# Designing a minibinder for a YdhG-like domain

The target is a YdhG-like domain-containing protein from Bacteroidota.

Target sequence: MEIDQYINTLSETEQEVIRQFRKAITENDNTVSESFGKFMSNPNAISFNEQGVFKYGLTVAKNYISFHSLVIYTNPELMEELKLKLPKAKFQKGCINFKTLDEFPASVLAEHIQASSKIDFSPMINRYLKKK

Starting binder sequence: GMVELSPELKRKLRRLVRKNIDDMDKFAEEAVRLLKKEGIDADDIYNSGASGYLWLMYLEVKSGEDEEEEEEQ

Here is the predicted structure of the unmutated complex.
């Protein structure tokens, strides 16, 4: 299934969130390439990869949308800044869950991605490429 | 707040990564079963079939850096 076909299956609210979030990510981090498909066991993940290594992700569940970031787990100050700005979002160890742009405004995501893009991601890329 | 994983549970998860080093989907499936068995809400860690946290753990084990972290604890 192509990404545009997938997005058309979502609710109108979910479609708008996904459109704005994809734009915020790609406009504010020029190192990532978007891909769509299976990631881990989610068949419909929208992934943003730096040099083929997962950096950010968007997934849609039955009752919420999830934003995933590898950067926040290696940079806890970025996670804490998001918590202060997003009092209605649910912060879990693996993701940030929300339902609407009121809970997670695209401008807050854009600012977060700008900060994340300044973080050197090569240590993570090197981990992925390293042979054990 | 976020659930903190015990050192023992982290070691079990890392063993699952090593067991499934070439099959990240299989690792993810086994990780969910382990978390449920331990009474942890799997959605706290492995939401919608994806997780930045479990992906980080996979990278650490694949690179061999997890062994250094275990020794520091």
């Amino acid at each position: 299934m192509e990404i545009d076909q997938y997005i058309n299956t979502l609710s109108e609210t979910e479609q708008e969130v996904i459109r704005q979030f994809r734009k915020a990510i790609t406009e504010n981090d020029n190192t990532v390439s978007e891909s769509f498909g299976k990631f881990m066991s989610n068949p419909n993940a929208i992934s943003f990869n730096e040099q083929g290594v997962f950096k950010y992700g968007l997934t849609v569940a039955k009752n919420y949308i999830s934003f995933h970031s590898l950067v926040i787990y290696t940079n806890p100050e970025l996670m804490e800044e998001l918590k202060l700005k997003l009092p209605k979002a649910k912060f879990q160890k693996g993701c940030i869950n929300f339902k609407t742009l009121d809970e997670f405004p695209a401008s807050v995501l854009a600012e977060h991605i700008q900060a994340s893009s300044k973080i050197d991601f090569s240590p993570m890329i090197n981990r992925y490429l390293k042979k054990k | 707040g976020m659930v903190e994983l015990s050192p023992e549970l982290k070691r079990k998860l890392r063993r699952l990564v090593r067991k499934n080093i070439d099959d990240m989907d299989k690792f993810a499936e086994e990780a969910v079963r382990l978390l449920k068995k331990e009474g942890i809400d799997a959605d706290d860690i492995y939401n919608s079939g994806a997780s930045g946290y479990l992906w980080l753990m996979y990278l650490e084990v694949k690179s061999g850096e997890d062994e250094e972290e275990e020794e520091e604890q």

All structures and binding effects described here are computed predictions, not laboratory measurements.

## Helix 3 and the target's hydrophobic patch

Q: What does M2F/G52L/L59I do, changing the binder's N-terminal loop and helix 3?

A: It is predicted to be tolerated, ranking about level with the starting design, which remains the incumbent, or best so far. Leu52 trades glycine's backbone hydrogen bond to target Gly94 for packing against Phe54, Leu70, Tyr73 and Gly94. Ile59 keeps leucine's partners. However, Phe2 gives up methionine's packing for a backbone hydrogen bond to target Gln92, and binder Tyr53 and Lys62 lose contacts. Gains and losses may cancel.

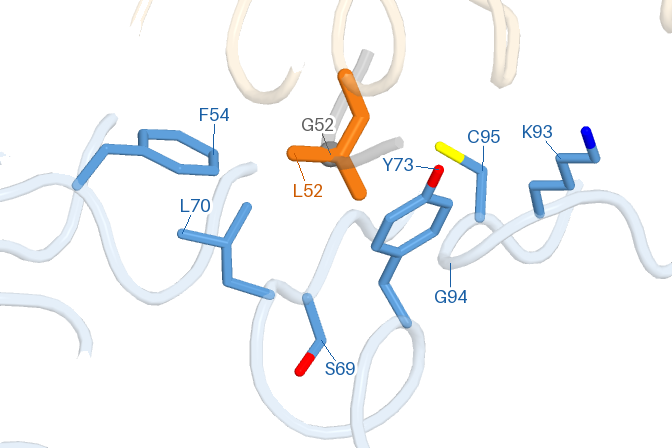
G52L, with the old residue in gray, the new in orange, and target residues including Phe54, Leu70 and Tyr73 in blue. Each close-up shows one of several predicted models, with close polar atoms joined by dashes; only those that persist from model to model count as bonds in the text.

Q: How does S51P/G52L/W55Y, all within helix 3, fare?

A: This step ranks higher and becomes the incumbent. Leu52 lies against target Phe39, Phe54, Tyr73 and Gly94, a largely aromatic surface suited to a nonpolar side chain. Tyr55 loses tryptophan's contact with target Tyr128 but adds Met40 and Val53, and its hydroxyl hydrogen bonds to the Phe54 backbone. Pro51, like the serine before it, only grazes the target. The individual contributions cannot be separated here.

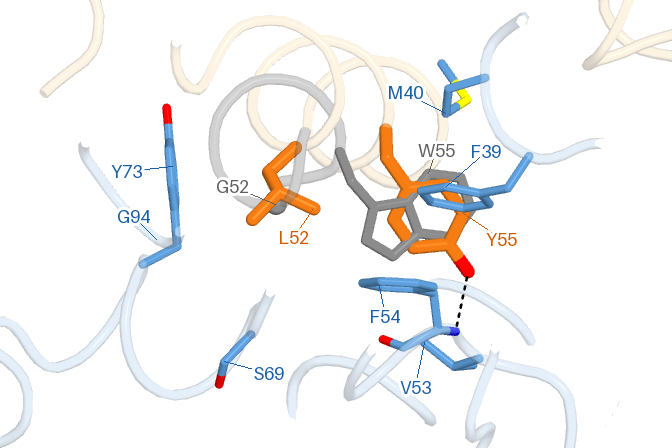
W55Y and G52L among target Phe39, Met40, Val53, Phe54 and Tyr73.

## Around the target's Lys38 to Asn42 loop

Q: What follows from E29V/Y46Q, in helices 2 and 3?

A: The ranking hardly moves, and the incumbent stays. Val29 replaces a salt bridge to target Lys38 with a backbone hydrogen bond to Ser41. Gln46 only brushes target Ser41 and Asn42, where tyrosine rests in the incumbent. Neither the salt bridge nor the aromatic ring appears essential.

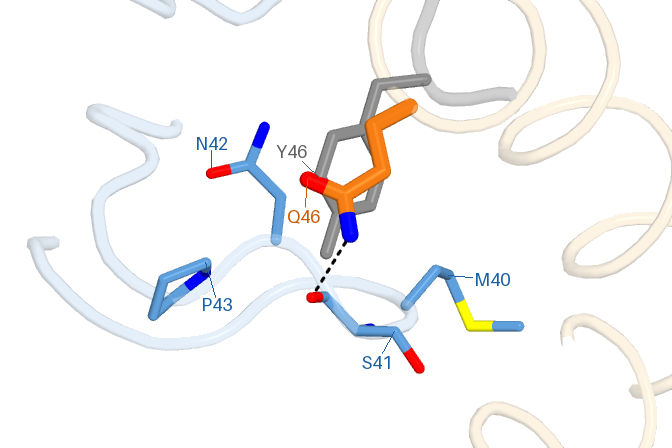
Y46Q beside target Met40, Ser41, Asn42 and Pro43.

Q: What about A28S/Y46L/L52R/L59F, in the same helices?

A: It ranks far lower and is dropped. No reliable bound structure emerges, so only the old contacts offer clues. In the incumbent, Ala28 touches target Met40, Leu59 touches target Tyr128, and Leu52 sits among aromatic rings. Burying a charged arginine there is a plausible cause, though the other mutations may contribute.

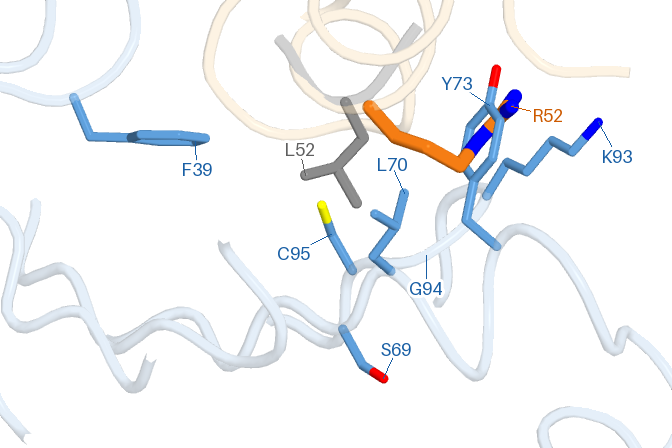
L52R laid onto the incumbent's pose, near target Phe39, Leu70, Tyr73 and Lys93.

Q: Does E29L/N47M, again in helices 2 and 3, change anything?

A: The pair is predicted to be tolerated, with no gain to carry forward. Leu29, like valine, exchanges the salt bridge to target Lys38 for a backbone bond to Ser41. Met47 loses asparagine's hydrogen bond to target Ser66 but keeps Tyr64 and adds Ala61, so packing may compensate for the polar contact.

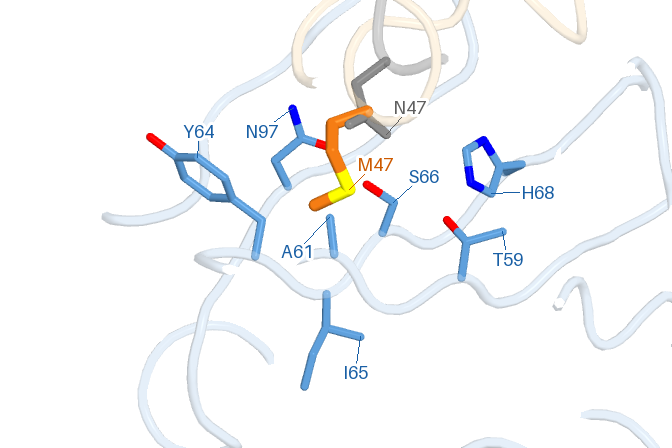
N47M with target Thr59, Ala61, Tyr64 and Ser66.

Q: What happens when L52G/Y55W restores two original helix 3 residues?

A: The reversal is predicted to impair binding, and the incumbent holds. Without a side chain, Gly52 loses leucine's aromatic neighbors. Trp55 covers the same target residues as tyrosine, plus Tyr128, but lacks the hydrogen bond to the Phe54 backbone. Because binder Pro51 stays, this step shows that Leu52 and Tyr55 matter as a pair, without dividing the credit.

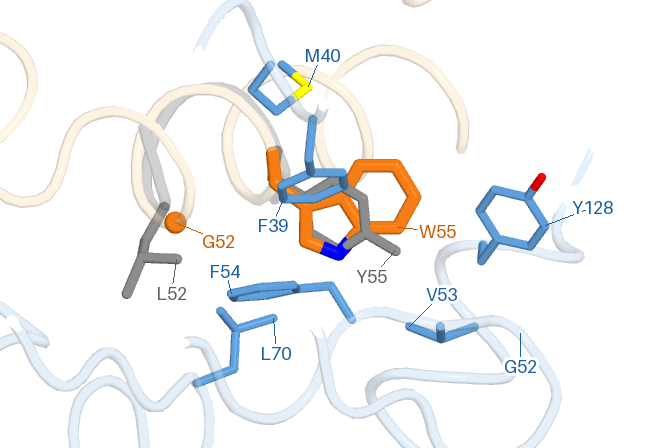
Y55W and L52G against target Phe39, Met40, Phe54, Leu70 and Tyr128.

## Along helix 3 toward the target's C-terminus

Q: How does Y46L/K62R, toward opposite ends of helix 3, compare?

A: It is predicted to be advantageous, and both mutations are kept. Where Lys62 merely skims the target's tail, Arg62 hydrogen bonds to the Tyr128 backbone, leans on Lys131 and pairs backbone to backbone with Lys132. Binder Asp22 also gains a salt bridge to target Lys131. Leu46 retains target Ser41 but not Asn42. Arginine's guanidinium group is a good donor to backbone carbonyls, which may explain part of the gain.

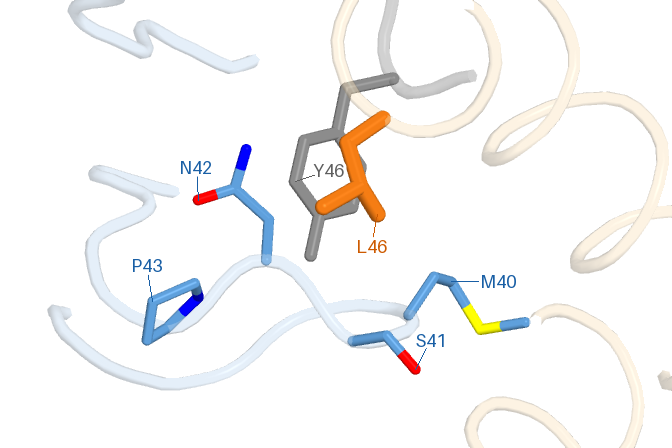
Y46L next to target Met40, Ser41, Asn42 and Pro43.

Q: What does M2F/L59I do on this new background?

A: It ranks higher, giving a new incumbent. Phe2 makes a backbone hydrogen bond to target Gln92, whereas Met2 has no lasting contact by now. The beta-branched Ile59 stays on target Arg127 and Tyr128 but leaves Met124. Binder Pro51 now meets target Phe39, and contacts around target Ser41 rearrange. Both mutations also appear in the neutral first step, so their value may depend on the surrounding sequence.

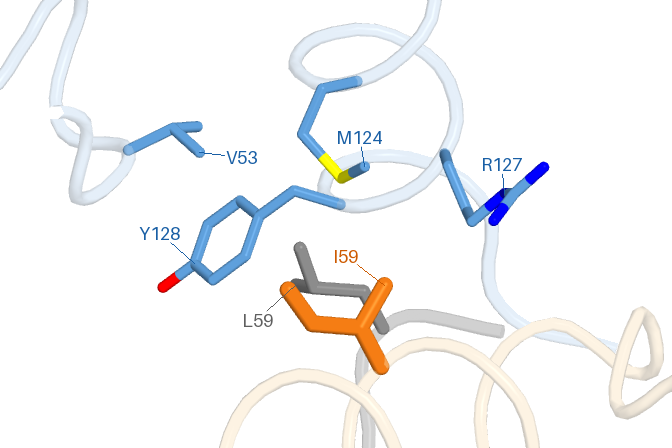
L59I facing target Val53, Met124, Arg127 and Tyr128.

Q: What is the effect of D43F/L46H/R62W/S63Y, which places rings along helix 3?

A: The set is predicted to be severely damaging and is discarded, with no dependable pose to inspect. It replaces Asp43, which lies against target Tyr64, and Ser63, which lies against target Lys130. It also removes the arginine that bonds to the target's Tyr128 backbone. Bulky rings may fit these polar edges poorly, but no single mutation can be blamed.

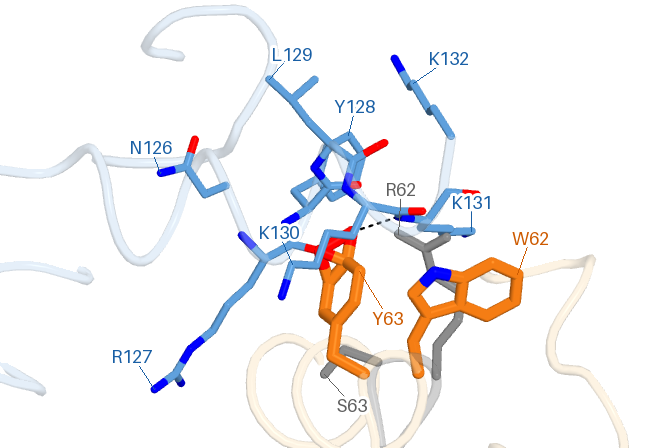
S63Y and R62W alongside target residues Asn126 to Lys132.

Q: And L54K/Y55I, in the middle of that helix?

A: This variant ranks far below the incumbent, which stays. Its placement on the target is uncertain. In the incumbent, Leu54 has little contact, while Tyr55 touches target Phe39, Met40, Phe54, Leu70 and Tyr128. Isoleucine can supply neither tyrosine's reach nor its hydrogen bond, a likely cost, and a charge at position 54 might also disturb the binder's own packing.

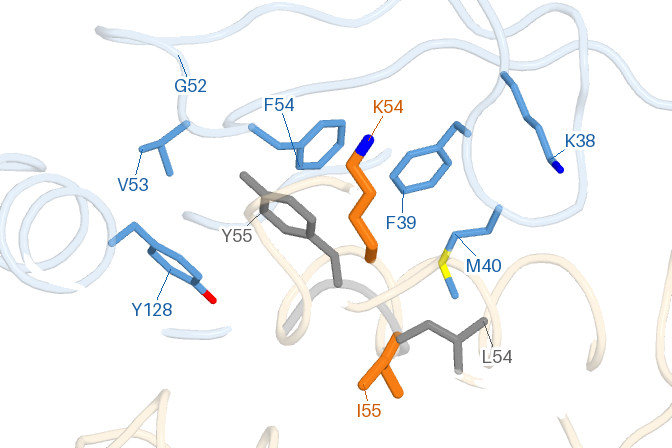
Y55I and L54K near target Phe39, Met40, Phe54 and Tyr128.

## The rim and the center of the interface

Q: How does D22L/E65F, in the binder's loops, turn out?

A: Predicted binding is sharply impaired, so neither mutation is kept. Asp22 forms a salt bridge with target Lys131, while Leu22 finds no stable partner. Glu65 pairs with target Arg127 and Lys130, while Phe65 only rests against Arg127. The target's positively charged C-terminal region seems to favor acidic partners.

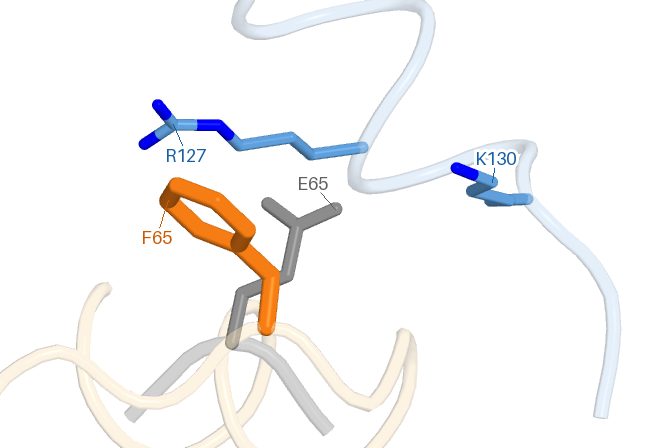
E65F with target Arg127 and Lys130.

Q: What comes of M24Y/A28Q/L52Q/L56R, across helices 2 and 3?

A: It ranks much lower and is set aside, without a trustworthy model of the complex. In the incumbent, Met24 and Ala28 contact target Met40, Leu52 occupies the aromatic patch, and Leu56 meets target Leu70, Tyr73 and Met124. Larger or more polar replacements probably crowd these surfaces or shed water without finding new hydrogen bonds.

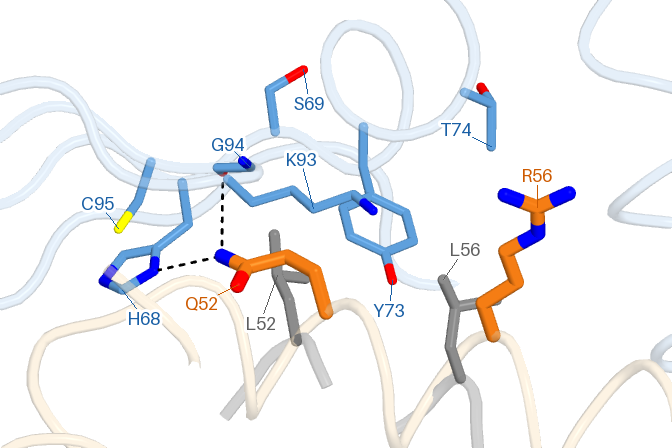
L52Q and L56R near target His68, Ser69, Tyr73 and Thr74.

Q: Where does I45N/E65W, in helix 3 and the following loop, land?

A: It is predicted to be strongly damaging, leaving the incumbent in place. Trp65, like phenylalanine, lies on target Arg127 but cannot form salt bridges. Position 45 switches its backbone hydrogen bond from target Ser41 to Tyr64, and binder Leu46 and Asn47 lose their bonds to target Asn42. Both the missing charge and this rearrangement could matter.

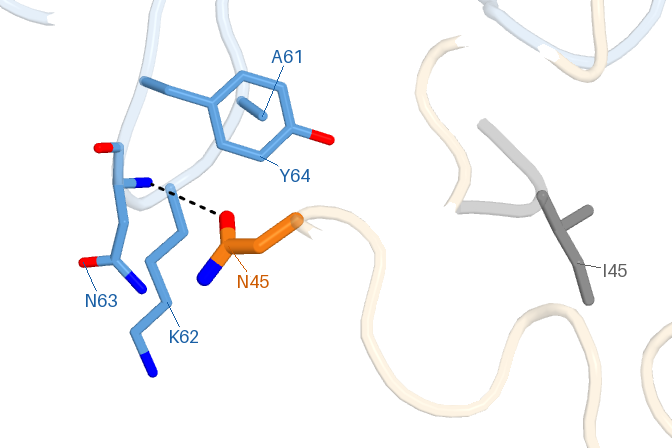
I45N, with the old binder laid onto the new pose, beside target Ala61, Lys62, Asn63 and Tyr64.

Q: What does P51A/L52M do at the center of helix 3?

A: The design ranks far lower and is not adopted. Ala51 loses proline's contact with target Phe39. Met52 keeps target Phe54 and His68 and adds Cys95, but lets go of Phe39, Ser69, Tyr73 and Gly94. Both replacements are nonpolar, which suggests that shape matters here as well as hydrophobicity.

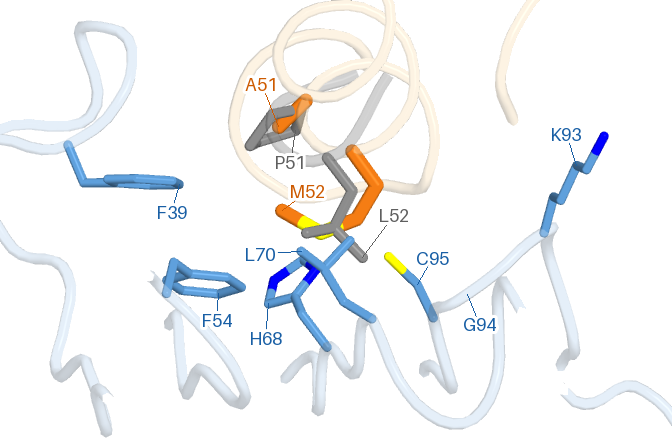
L52M and P51A among target Phe39, Phe54, His68 and Cys95.

## Outlying positions and the start of helix 3

Q: What about L9V/K36E/A42K/E69D, one mutation in each helix?

A: The combination is predicted to improve binding and takes over as the incumbent. None of these positions holds a consistent target contact, before or after. Elsewhere, binder Ala28 and Glu29 replace Val32 and Ile45 as partners of target Ser41, and binder Asp43 reaches target Ala61. An indirect effect is possible, but the contacts do not clearly explain the gain.

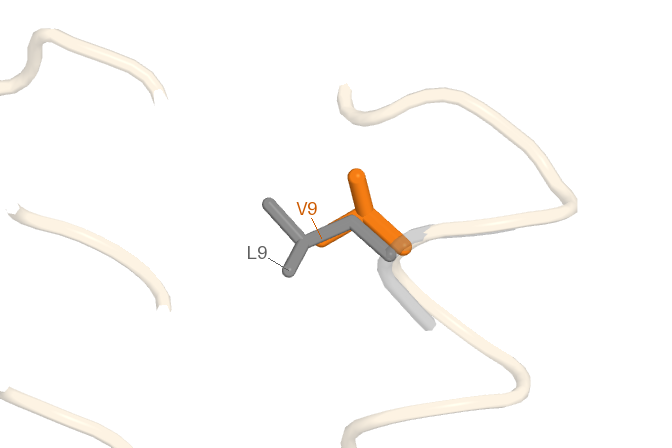
L9V, with no target residue near enough to draw.

Q: How does N47I/R62L, both in helix 3, perform?

A: It ranks much lower, and the incumbent stands. Asn47's amide hydrogen bonds to target Asn42 and Thr59. Ile47 cannot, and keeps only packing against target Ala61 and a backbone bond to His68. Leu62 loses arginine's hold on the target's tail. Since Met47 is tolerated in an earlier background, losing Arg62 may be the larger cost, although Asn47 is now more extensively bonded.

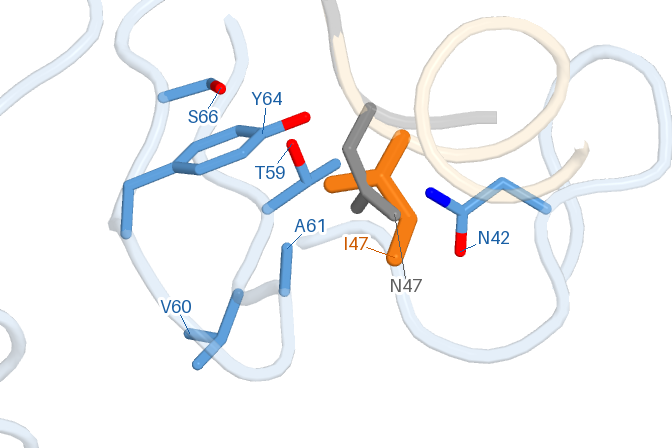
N47I with target Asn42, Thr59, Ala61, Tyr64 and Ser66.

## The whole interface

The best design carries M2F/L9V/K36E/A42K/Y46L/S51P/G52L/W55Y/L59I/K62R/E69D. It ranks far higher than the start, and its interface is confidently predicted.

Final binder sequence: GFVELSPEVKRKLRRLVRKNIDDMDKFAEEAVRLLEKEGIDKDDILNSGAPLYLYLMYIEVRSGEDEEDEEEQ

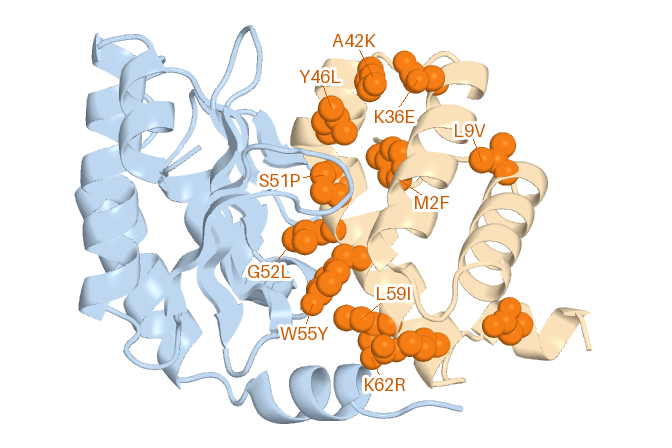
The final complex, with the target pale blue, the binder pale orange and side chains that differ from the start as orange spheres.

The predictions favor a closely fitted hydrophobic face on helix 3. Binder Pro51, Leu52 and Tyr55 cover the patch around target Phe39 and Phe54, with tyrosine adding a hydrogen bond to the target backbone. The aliphatic Leu56 and Ile59 extend this face toward target Tyr73, Met124 and Tyr128. From helix 2, nonpolar Met24, Phe27 and Ala28 surround target Met40.

At the edges, the predictions favor polar partners: acidic residues at binder positions 22 and 65 for target Arg127, Lys130 and Lys131, and arginine at 62 for the tail's backbone. Binder Asn47 suits the site by target Asn42 and Thr59, while positions 29 and 46 appear more permissive.

The changes to avoid, going by these predictions, are polar or charged residues in the hydrophobic center, reshaping the Pro51 and Leu52 pair, and replacing the rim's charges with hydrophobic groups. Every step combines mutations, so each single-position preference remains an inference.